The target is a DUF6448 family protein from Methanobacterium.

Target sequence: MAPLCDTMDGPVVTAAELALEMENINYVIPYIKKEYERELRDAFDRVVIVRELSGEAAEVADYWFFETAIRLHMLGNGKSYNGIKHSSLNWGPVINKAEETIEIGDKTVLEEFLMNLIEESFENRFEDMMSKKEYDLNDVDAARDYITAMLEFIRFSHELYNHIEKTNQNFNP

Starting sequence of the 70-residue minibinder: NLLDKTLKEWEEEYDYYKRKKTYWFGLHMKNRGKHTGLAKEIARQYRYYKREFYDAKYLLKKTEELEAAR

Co-folded model of the target and the binder:
Amino acid sequence: MAPLCDTMDGPVVTAAELALEMENINYVIPYIKKEYERELRDAFDRVVIVRELSGEAAEVADYWFFETAIRLHMLGNGKSYNGIKHSSLNWGPVINKAEETIEIGDKTVLEEFLMNLIEESFENRFEDMMSKKEYDLNDVDAARDYITAMLEFIRFSHELYNHIEKTNQNFNP
Amino acid sequence: NLLDKTLKEWEEEYDYYKRKKTYWFGLHMKNRGKHTGLAKEIARQYRYYKREFYDAKYLLKKTEELEAAR
């Protein structure tokens, strides 16, 4: 959710656009923690006034509102704001497949996609590491190449395990 | 431009851009969350007509104020 919330085609900007078009902040408020709600309401009131001045004023004021909404969303989630990203053409296949899974009620395509991705990633890292394992001790560059590949293999395994275990803690009886 | 149009002509511009903005907004909402070239083009069209709508709205408002002051 948070990784895609800072783009012009992301959920926060889309909700903010809907809020402005309908003149109802409630379309975007759910993306903002309660402690930042007043700030967003104040920004909304200013944008509604400034939009009336010209097409250029509307474009600038709307963009400022999008930045404000993203910033407050990110602050509420303990993340830094780094400006609006122009596009999420790099939205990736996972969110689309997850949305299709929900619509259809069948997890098979999404599950196979993710399992294949993990399998391929693991195989690539393992093969890279093993191809470098038998280095000449006196070839320091070859030793460094192996150590880098070994650490990447271990790091990938560790991060994957920890992510899964962290989220699974909510399902233990 | 105020110099180029009558009150009736600005009313027609306002109505036109309001209809276009409303049409493209509906498509934009229908395509939100999709990451296709089509969805991107739809968003671009909506934002274009929104900008034109607010220009037309402002010029209509100013023309109405000028007519009322005569």

All structures and all effects of mutation described here are inferred from computational predictions of the complex, and none has been measured.

For the binder carrying K21R, R47K and K50P, the predicted association is heavily disfavored relative to the starting design. Originally, binder K21 in helix 1 forms a salt bridge with target E21, while R47 and K50 in helix 2 pair with target E17 and D62, respectively. The mutant cannot be placed reliably on the target. Proline removes a charge and may distort helix 2, although its effect cannot be separated from the two conservative changes.

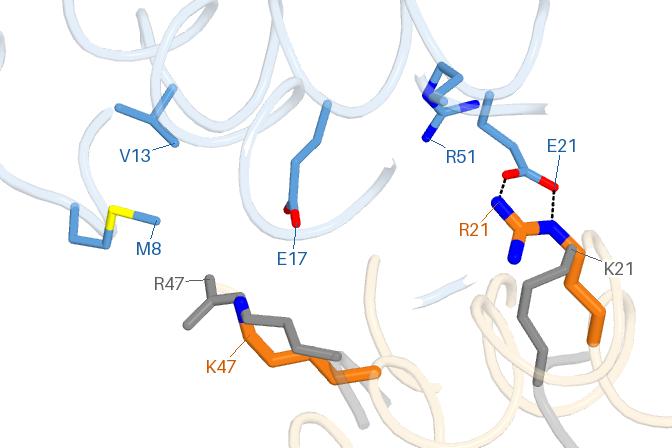
R47K and K21R near target M8, E17 and E21, with old side chains in gray, new ones in orange and target residues in blue. Throughout, dashed lines are the polar contacts of just the one model drawn; only those that persist from model to model count as bonds in the text.

The K21D, D55V and Y58E mutant is predicted to bind far less strongly than the starting design. No dependable pose emerges, so only the old contacts offer clues. Aspartate at binder position 21 would face the like charge of target E21, valine cannot reproduce the side-chain hydrogen bond to the backbone of target G55, and glutamate replaces a ring that rests against target L53.

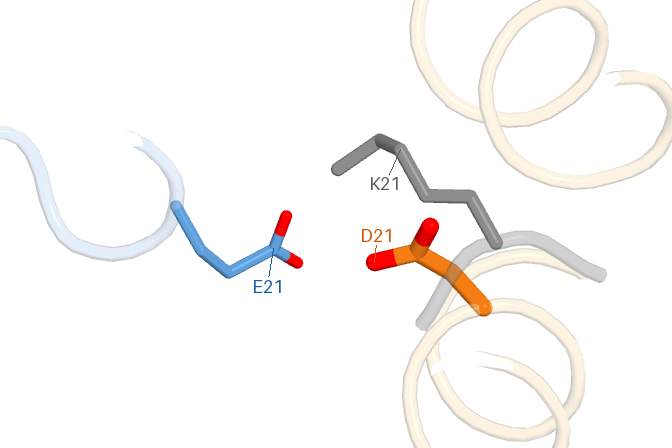
Binder mutation K21D beside target E21.

Relative to the starting design, K40Q and D55E, both in helix 2, strengthen the modelled association. Binder residue 40 remains peripheral, grazing target D9 and S88 instead of S87 and L89. The longer E55 keeps the hydrogen bond to the backbone of target G55, and nearby binder R51 exchanges packing against target E56 for a salt bridge with it. That pairing may contribute, but neither mutation is tested alone. Both are carried forward in what becomes the current lead.

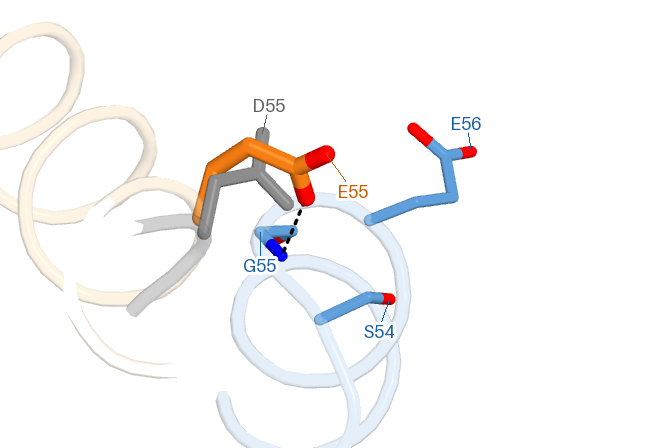
Binder mutation D55E beside target S54, G55 and E56.

Under Y54F and E55D, the predicted affinity does not move appreciably, and the current lead is retained. Binder F54 loses the hydrogen bond to target R51 but still lies against target R51, E52 and A58, while D55 still reaches the backbone of target G55. The ring at position 54 thus seems more important than its hydroxyl, unless the two mutations offset each other.

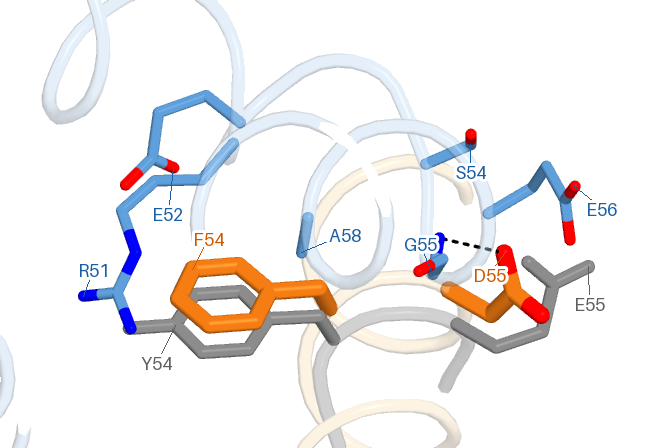
Y54F and E55D with target R51, E52, G55 and A58.

Introduced into the current lead, Q40V, Y54V and E55Q are a major setback for predicted binding. The mutant has no well-defined placement. Binder Q40 makes little contact to begin with, and glutamine at 55 can still hydrogen bond, so suspicion falls on V54, which is probably too short to cover target R51, E52 and A58. Both valines are also poor helix formers.

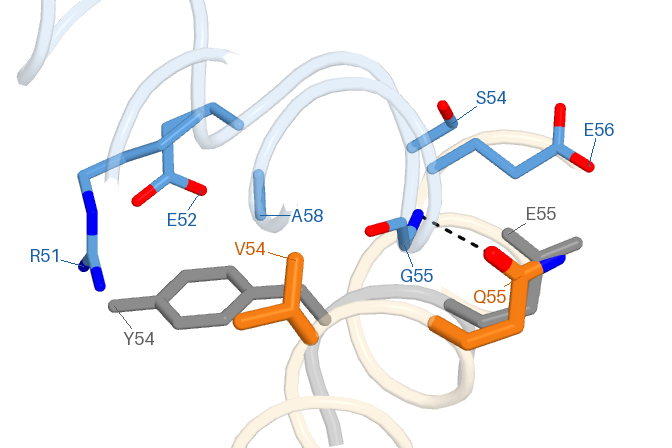
Y54V and E55Q near target R51, E52, G55 and A58.

With Q40I, R47K and R51E, the computed association is strongly disfavored relative to the current lead. Binder R47 both hydrogen bonds to the backbone of target M8 and pairs with target E17, a double role suited to its branched guanidinium group. Lysine gives up both and turns to target E59. Binder E51 loses the salt bridges to target E56 and E59 and sets a negative charge beside the latter, while I40 makes no lasting contact. Both arginine replacements plausibly contribute.

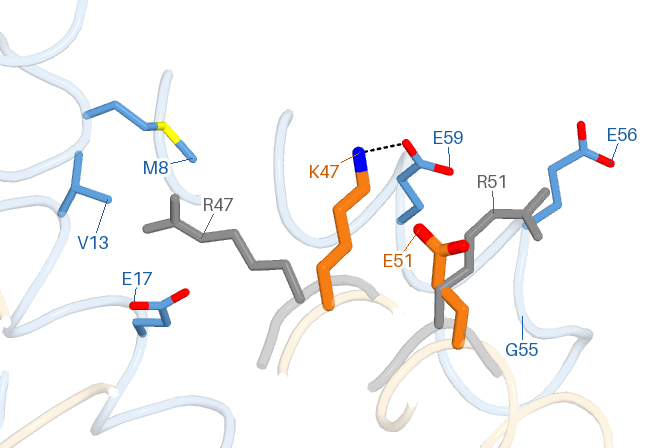
R51E and R47K among target M8, E17, E56 and E59.

The K21Y and H28R mutant is expected to bind much less strongly than the current lead. Binder Y21 trades the salt bridge with target E21 for a hydrogen bond and packing. R28 replaces a hydrogen bond to target E17 with a salt bridge and also bonds to target T14. These contacts look reasonable and do not readily explain so large a decline, although among several shifts elsewhere, binder F25 loses its packing against target L18.

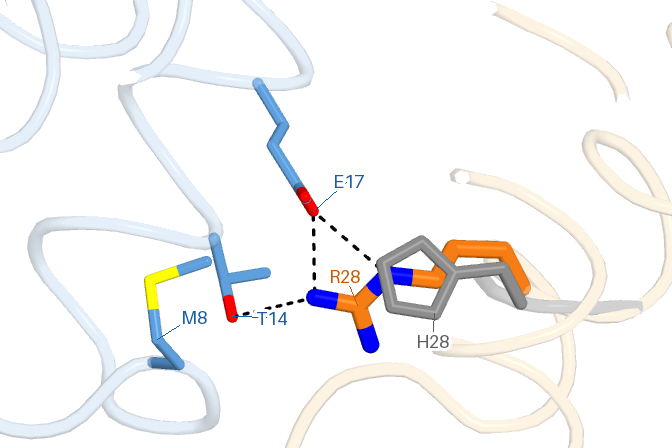
Binder mutation H28R with target M8, T14 and E17.

Relative to the current lead, Q40K, R51Q and Y54L greatly weaken the predicted association, leaving the binding mode uncertain. Q40K merely restores the starting residue. Neutral glutamine at binder position 51 cannot form salt bridges with target E56 and E59, and leucine at 54, though hydrophobic, may be a poor substitute for a flat ring against target R51, E52 and A58.

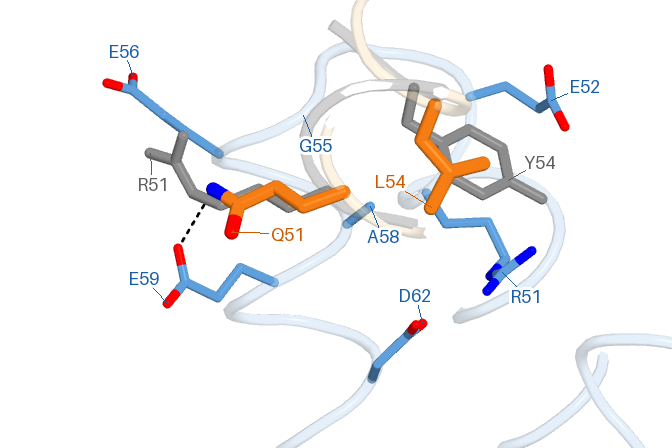
Y54L and R51Q facing target R51, E52, E56, A58 and E59.

Under E55I and K57R, the expected affinity moves sharply downward, and the model offers no trustworthy arrangement of the chains. Isoleucine has no polar group for the backbone of target G55. Arginine preserves the charge with which binder K57 pairs with target E52, so E55I appears the likelier cause, though a poor fit of the bulkier arginine is not excluded.

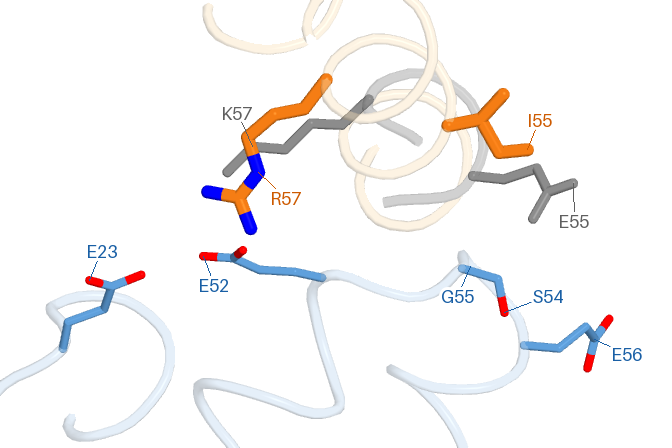
K57R and E55I alongside target E52, S54 and G55.

Introduced together, R47M and E55R are a severe setback for modelled binding. Methionine abandons the contacts of binder R47 with target M8 and E17 and only brushes target E59, while R55 loses the hydrogen bond to target G55. Binder R32, in the loop, takes over the interactions with the M8 backbone and E17 of the target, but this apparently fails to compensate for the losses along helix 2.

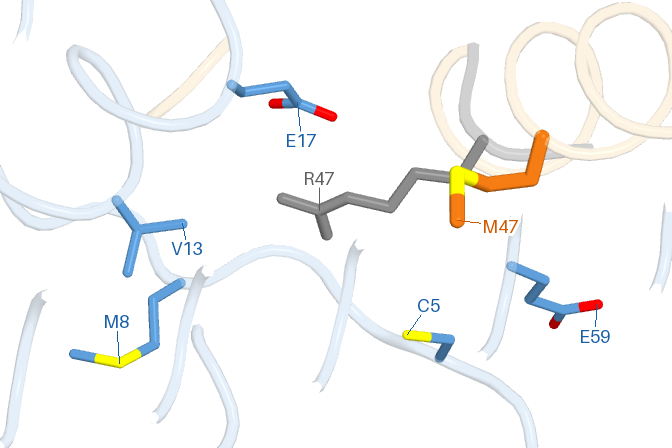
Binder mutation R47M with target M8, E17 and E59.

For the binder carrying T36S, K50F and E55A, the predicted association is far less favorable than for the current lead, and no pose is established. Binder T36, a loop residue, has only marginal contact with target N96. The more probable costs are the salt bridge from binder K50 to target D62 and the hydrogen bond from E55 to target G55, which nonpolar side chains cannot supply.

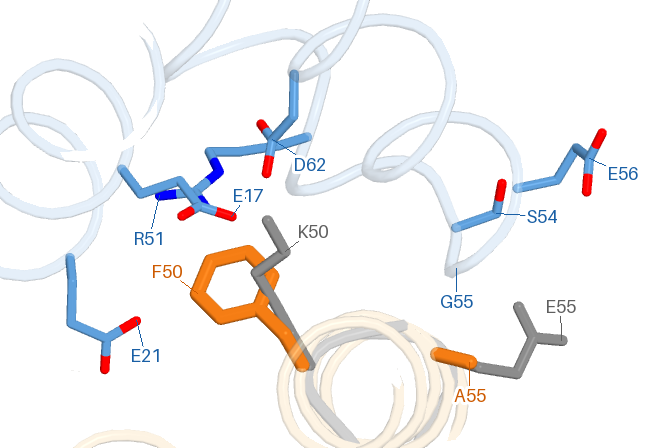
K50F and E55A, laid onto the earlier design's pose, near target R51, G55 and D62.

The F25V, H28K and E55Q mutant is predicted to bind less strongly than the current lead. Binder K28 gains a salt bridge with target E17, and Q55 preserves the hydrogen bond to target G55. However, the smaller V25 touches target E21 without reaching L18, and binder R51 loses its salt bridge with target E56. Reduced hydrophobic packing by helix 1 may be part of the explanation.

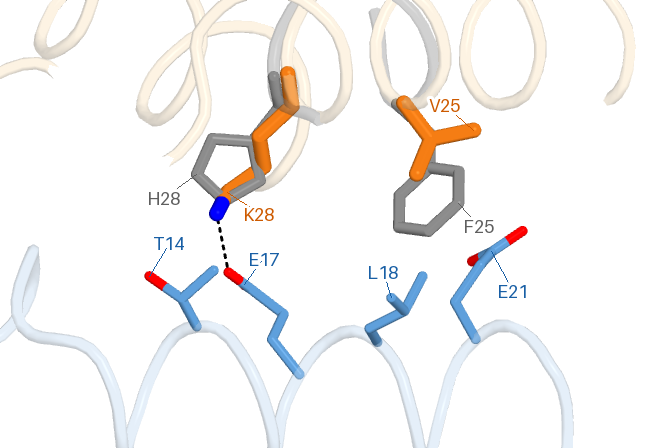
F25V and H28K against target T14, E17, L18 and E21.

Compared with the current lead, F25T, Q40T and K57H weaken the computed association. Like valine, threonine at binder position 25 keeps contact with target E21 but loses L18, again suggesting that a large side chain is useful here. H57 also forfeits the salt bridge to target E52, which offers a second explanation, while T40 stays at the margin of the interface.

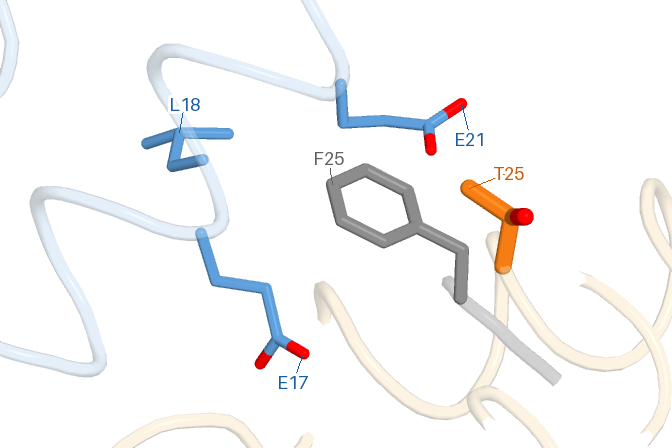
Binder mutation F25T beside target E17, L18 and E21.

Under Y54N and Y58E, the predicted affinity falls steeply, and the binder has no reliable position. Two rings on successive turns of helix 2 disappear, one covering target R51, E52 and A58, the other target L53 and S54. Their polar replacements offer less packing surface, and the glutamate adds negative charge near an already acidic stretch of the target.

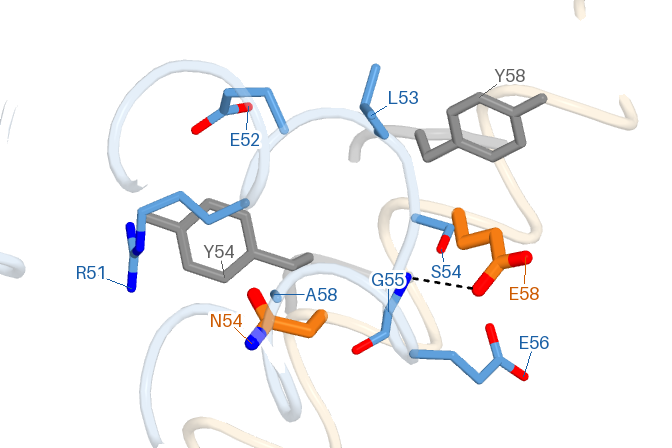
Y54N and Y58E with target R51, E52, L53, S54 and A58.

Placed in the current lead, K50M, E55D and K57E are a large setback for expected binding, with the geometry of the complex left unresolved. Aspartate at 55 is tolerated in earlier designs, which points toward the binder's two lysines. Methionine cannot form the salt bridge with target D62, and E57 would turn attraction to target E52 into repulsion.

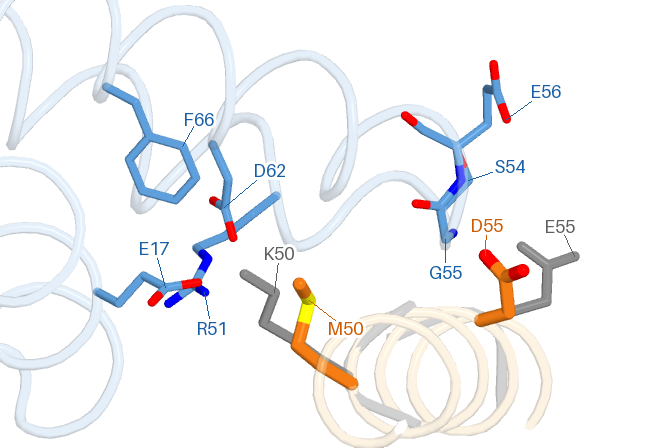
K50M and E55D, superimposed on the earlier design's pose, near target R51, G55 and D62.

With H28F, R32P and E55K, the modelled association is heavily disfavored relative to the current lead. Binder F28 exchanges a hydrogen bond to target E17 for packing against T14 and E17, whereas P32 retains little contact with target T14. K55 loses the hydrogen bond to target G55, and binder R47 loses its own to target M8. These lost bonds to the target backbone, perhaps with a proline-constrained loop, could mask any benefit of the new ring.

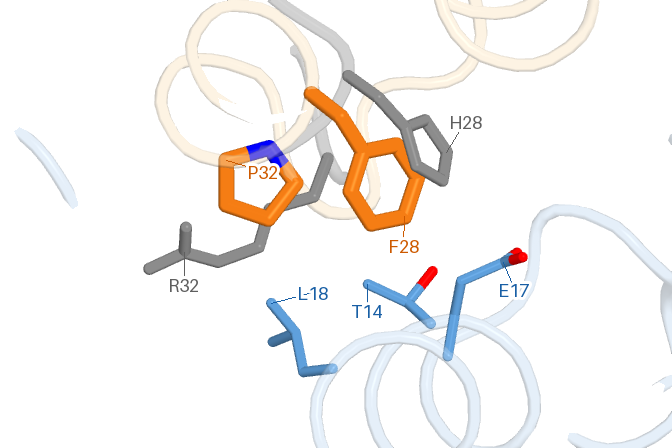
H28F and R32P near target T14, E17 and L18.

The H28Y, F53Y and Y54F mutant is expected to bind more strongly, and it becomes the current lead with all three mutations. Binder Y28 lies against target T14 and E17 in place of the histidine's hydrogen bond. Y53, like its predecessor, has no persistent target contact, and F54 keeps its packing without the hydrogen bond to target R51. Binder K50 also gains a salt bridge with target E17. Broader packing at position 28 is a plausible source of the gain, but no mutant isolates it.

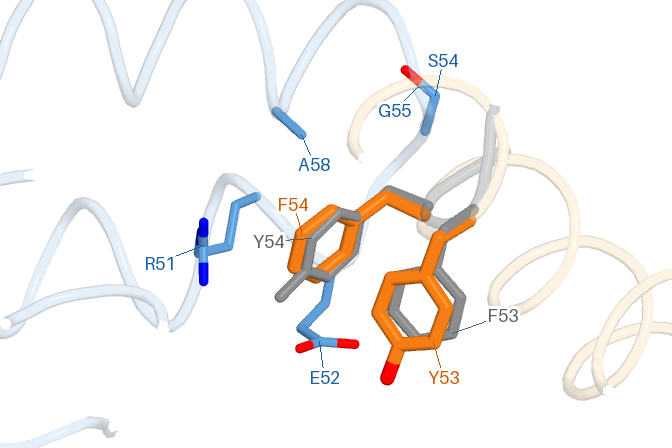
Y54F and F53Y with target R51, E52 and A58.

Relative to this new current lead, W10R, G37A and R51Y leave the predicted association essentially unaltered, and they are not retained. Binder position 10 stays out of steady contact, while A37 gains packing against target L89. Y51 gives up the salt bridge with target E59 but lies along target A58, E59 and D62, hydrogen bonding to D62. These gains may balance the lost charge pair and the loss of packing by binder M29 on target T14 and binder F54 on target E52.

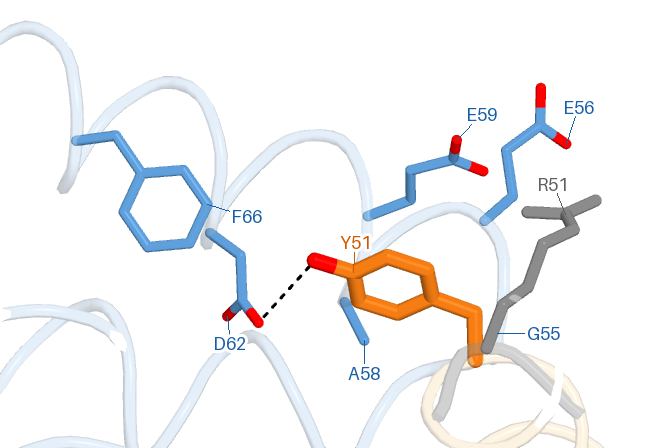
Binder mutation R51Y near target A58, E59 and D62.

The best design overall carries H28Y, K40Q, F53Y, Y54F and D55E. Its interface is confidently modelled, and it is predicted to bind better than the starting design.

Final sequence: NLLDKTLKEWEEEYDYYKRKKTYWFGLYMKNRGKHTGLAQEIARQYRYYKREYFEAKYLLKKTEELEAAR

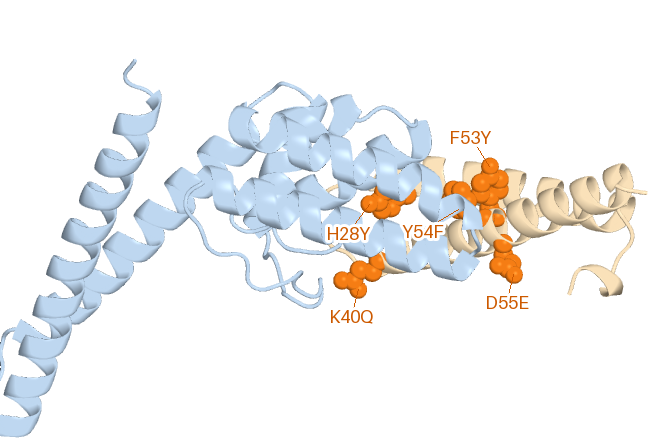
The whole final complex, with the target in pale blue, the binder in pale orange and side chains that differ from the start as orange spheres.

The predictions favor a binder that meets this acidic surface with positive charges, though the combined mutations make each assignment an inference. Binder K21 pairs with target E21, K50 with target E17 and D62, and K57 with target E52. Arginine appears preferable at binder position 47, where it links target E17 and the M8 backbone. Binder R51 pairs with target E59, but tyrosine seems tolerable there when other contacts are gained. Position 55 calls instead for a side chain that hydrogen bonds to the backbone of target G55, as glutamate and aspartate do.

Aromatic packing is favored alongside these polar contacts: binder F25 against target L18, Y28 against target T14 and E17, phenylalanine or tyrosine at 54 against target R51, E52 and A58, and Y58 against target L53. Binder M29, H35 and Y46 also contact the target but are never varied. The predictions disfavor designs that place acids at binder positions 21, 51, 57 or 58, remove the rings at 25 or 54, remove the charge at 50, put nonpolar or basic residues at 55, or introduce proline at the interface.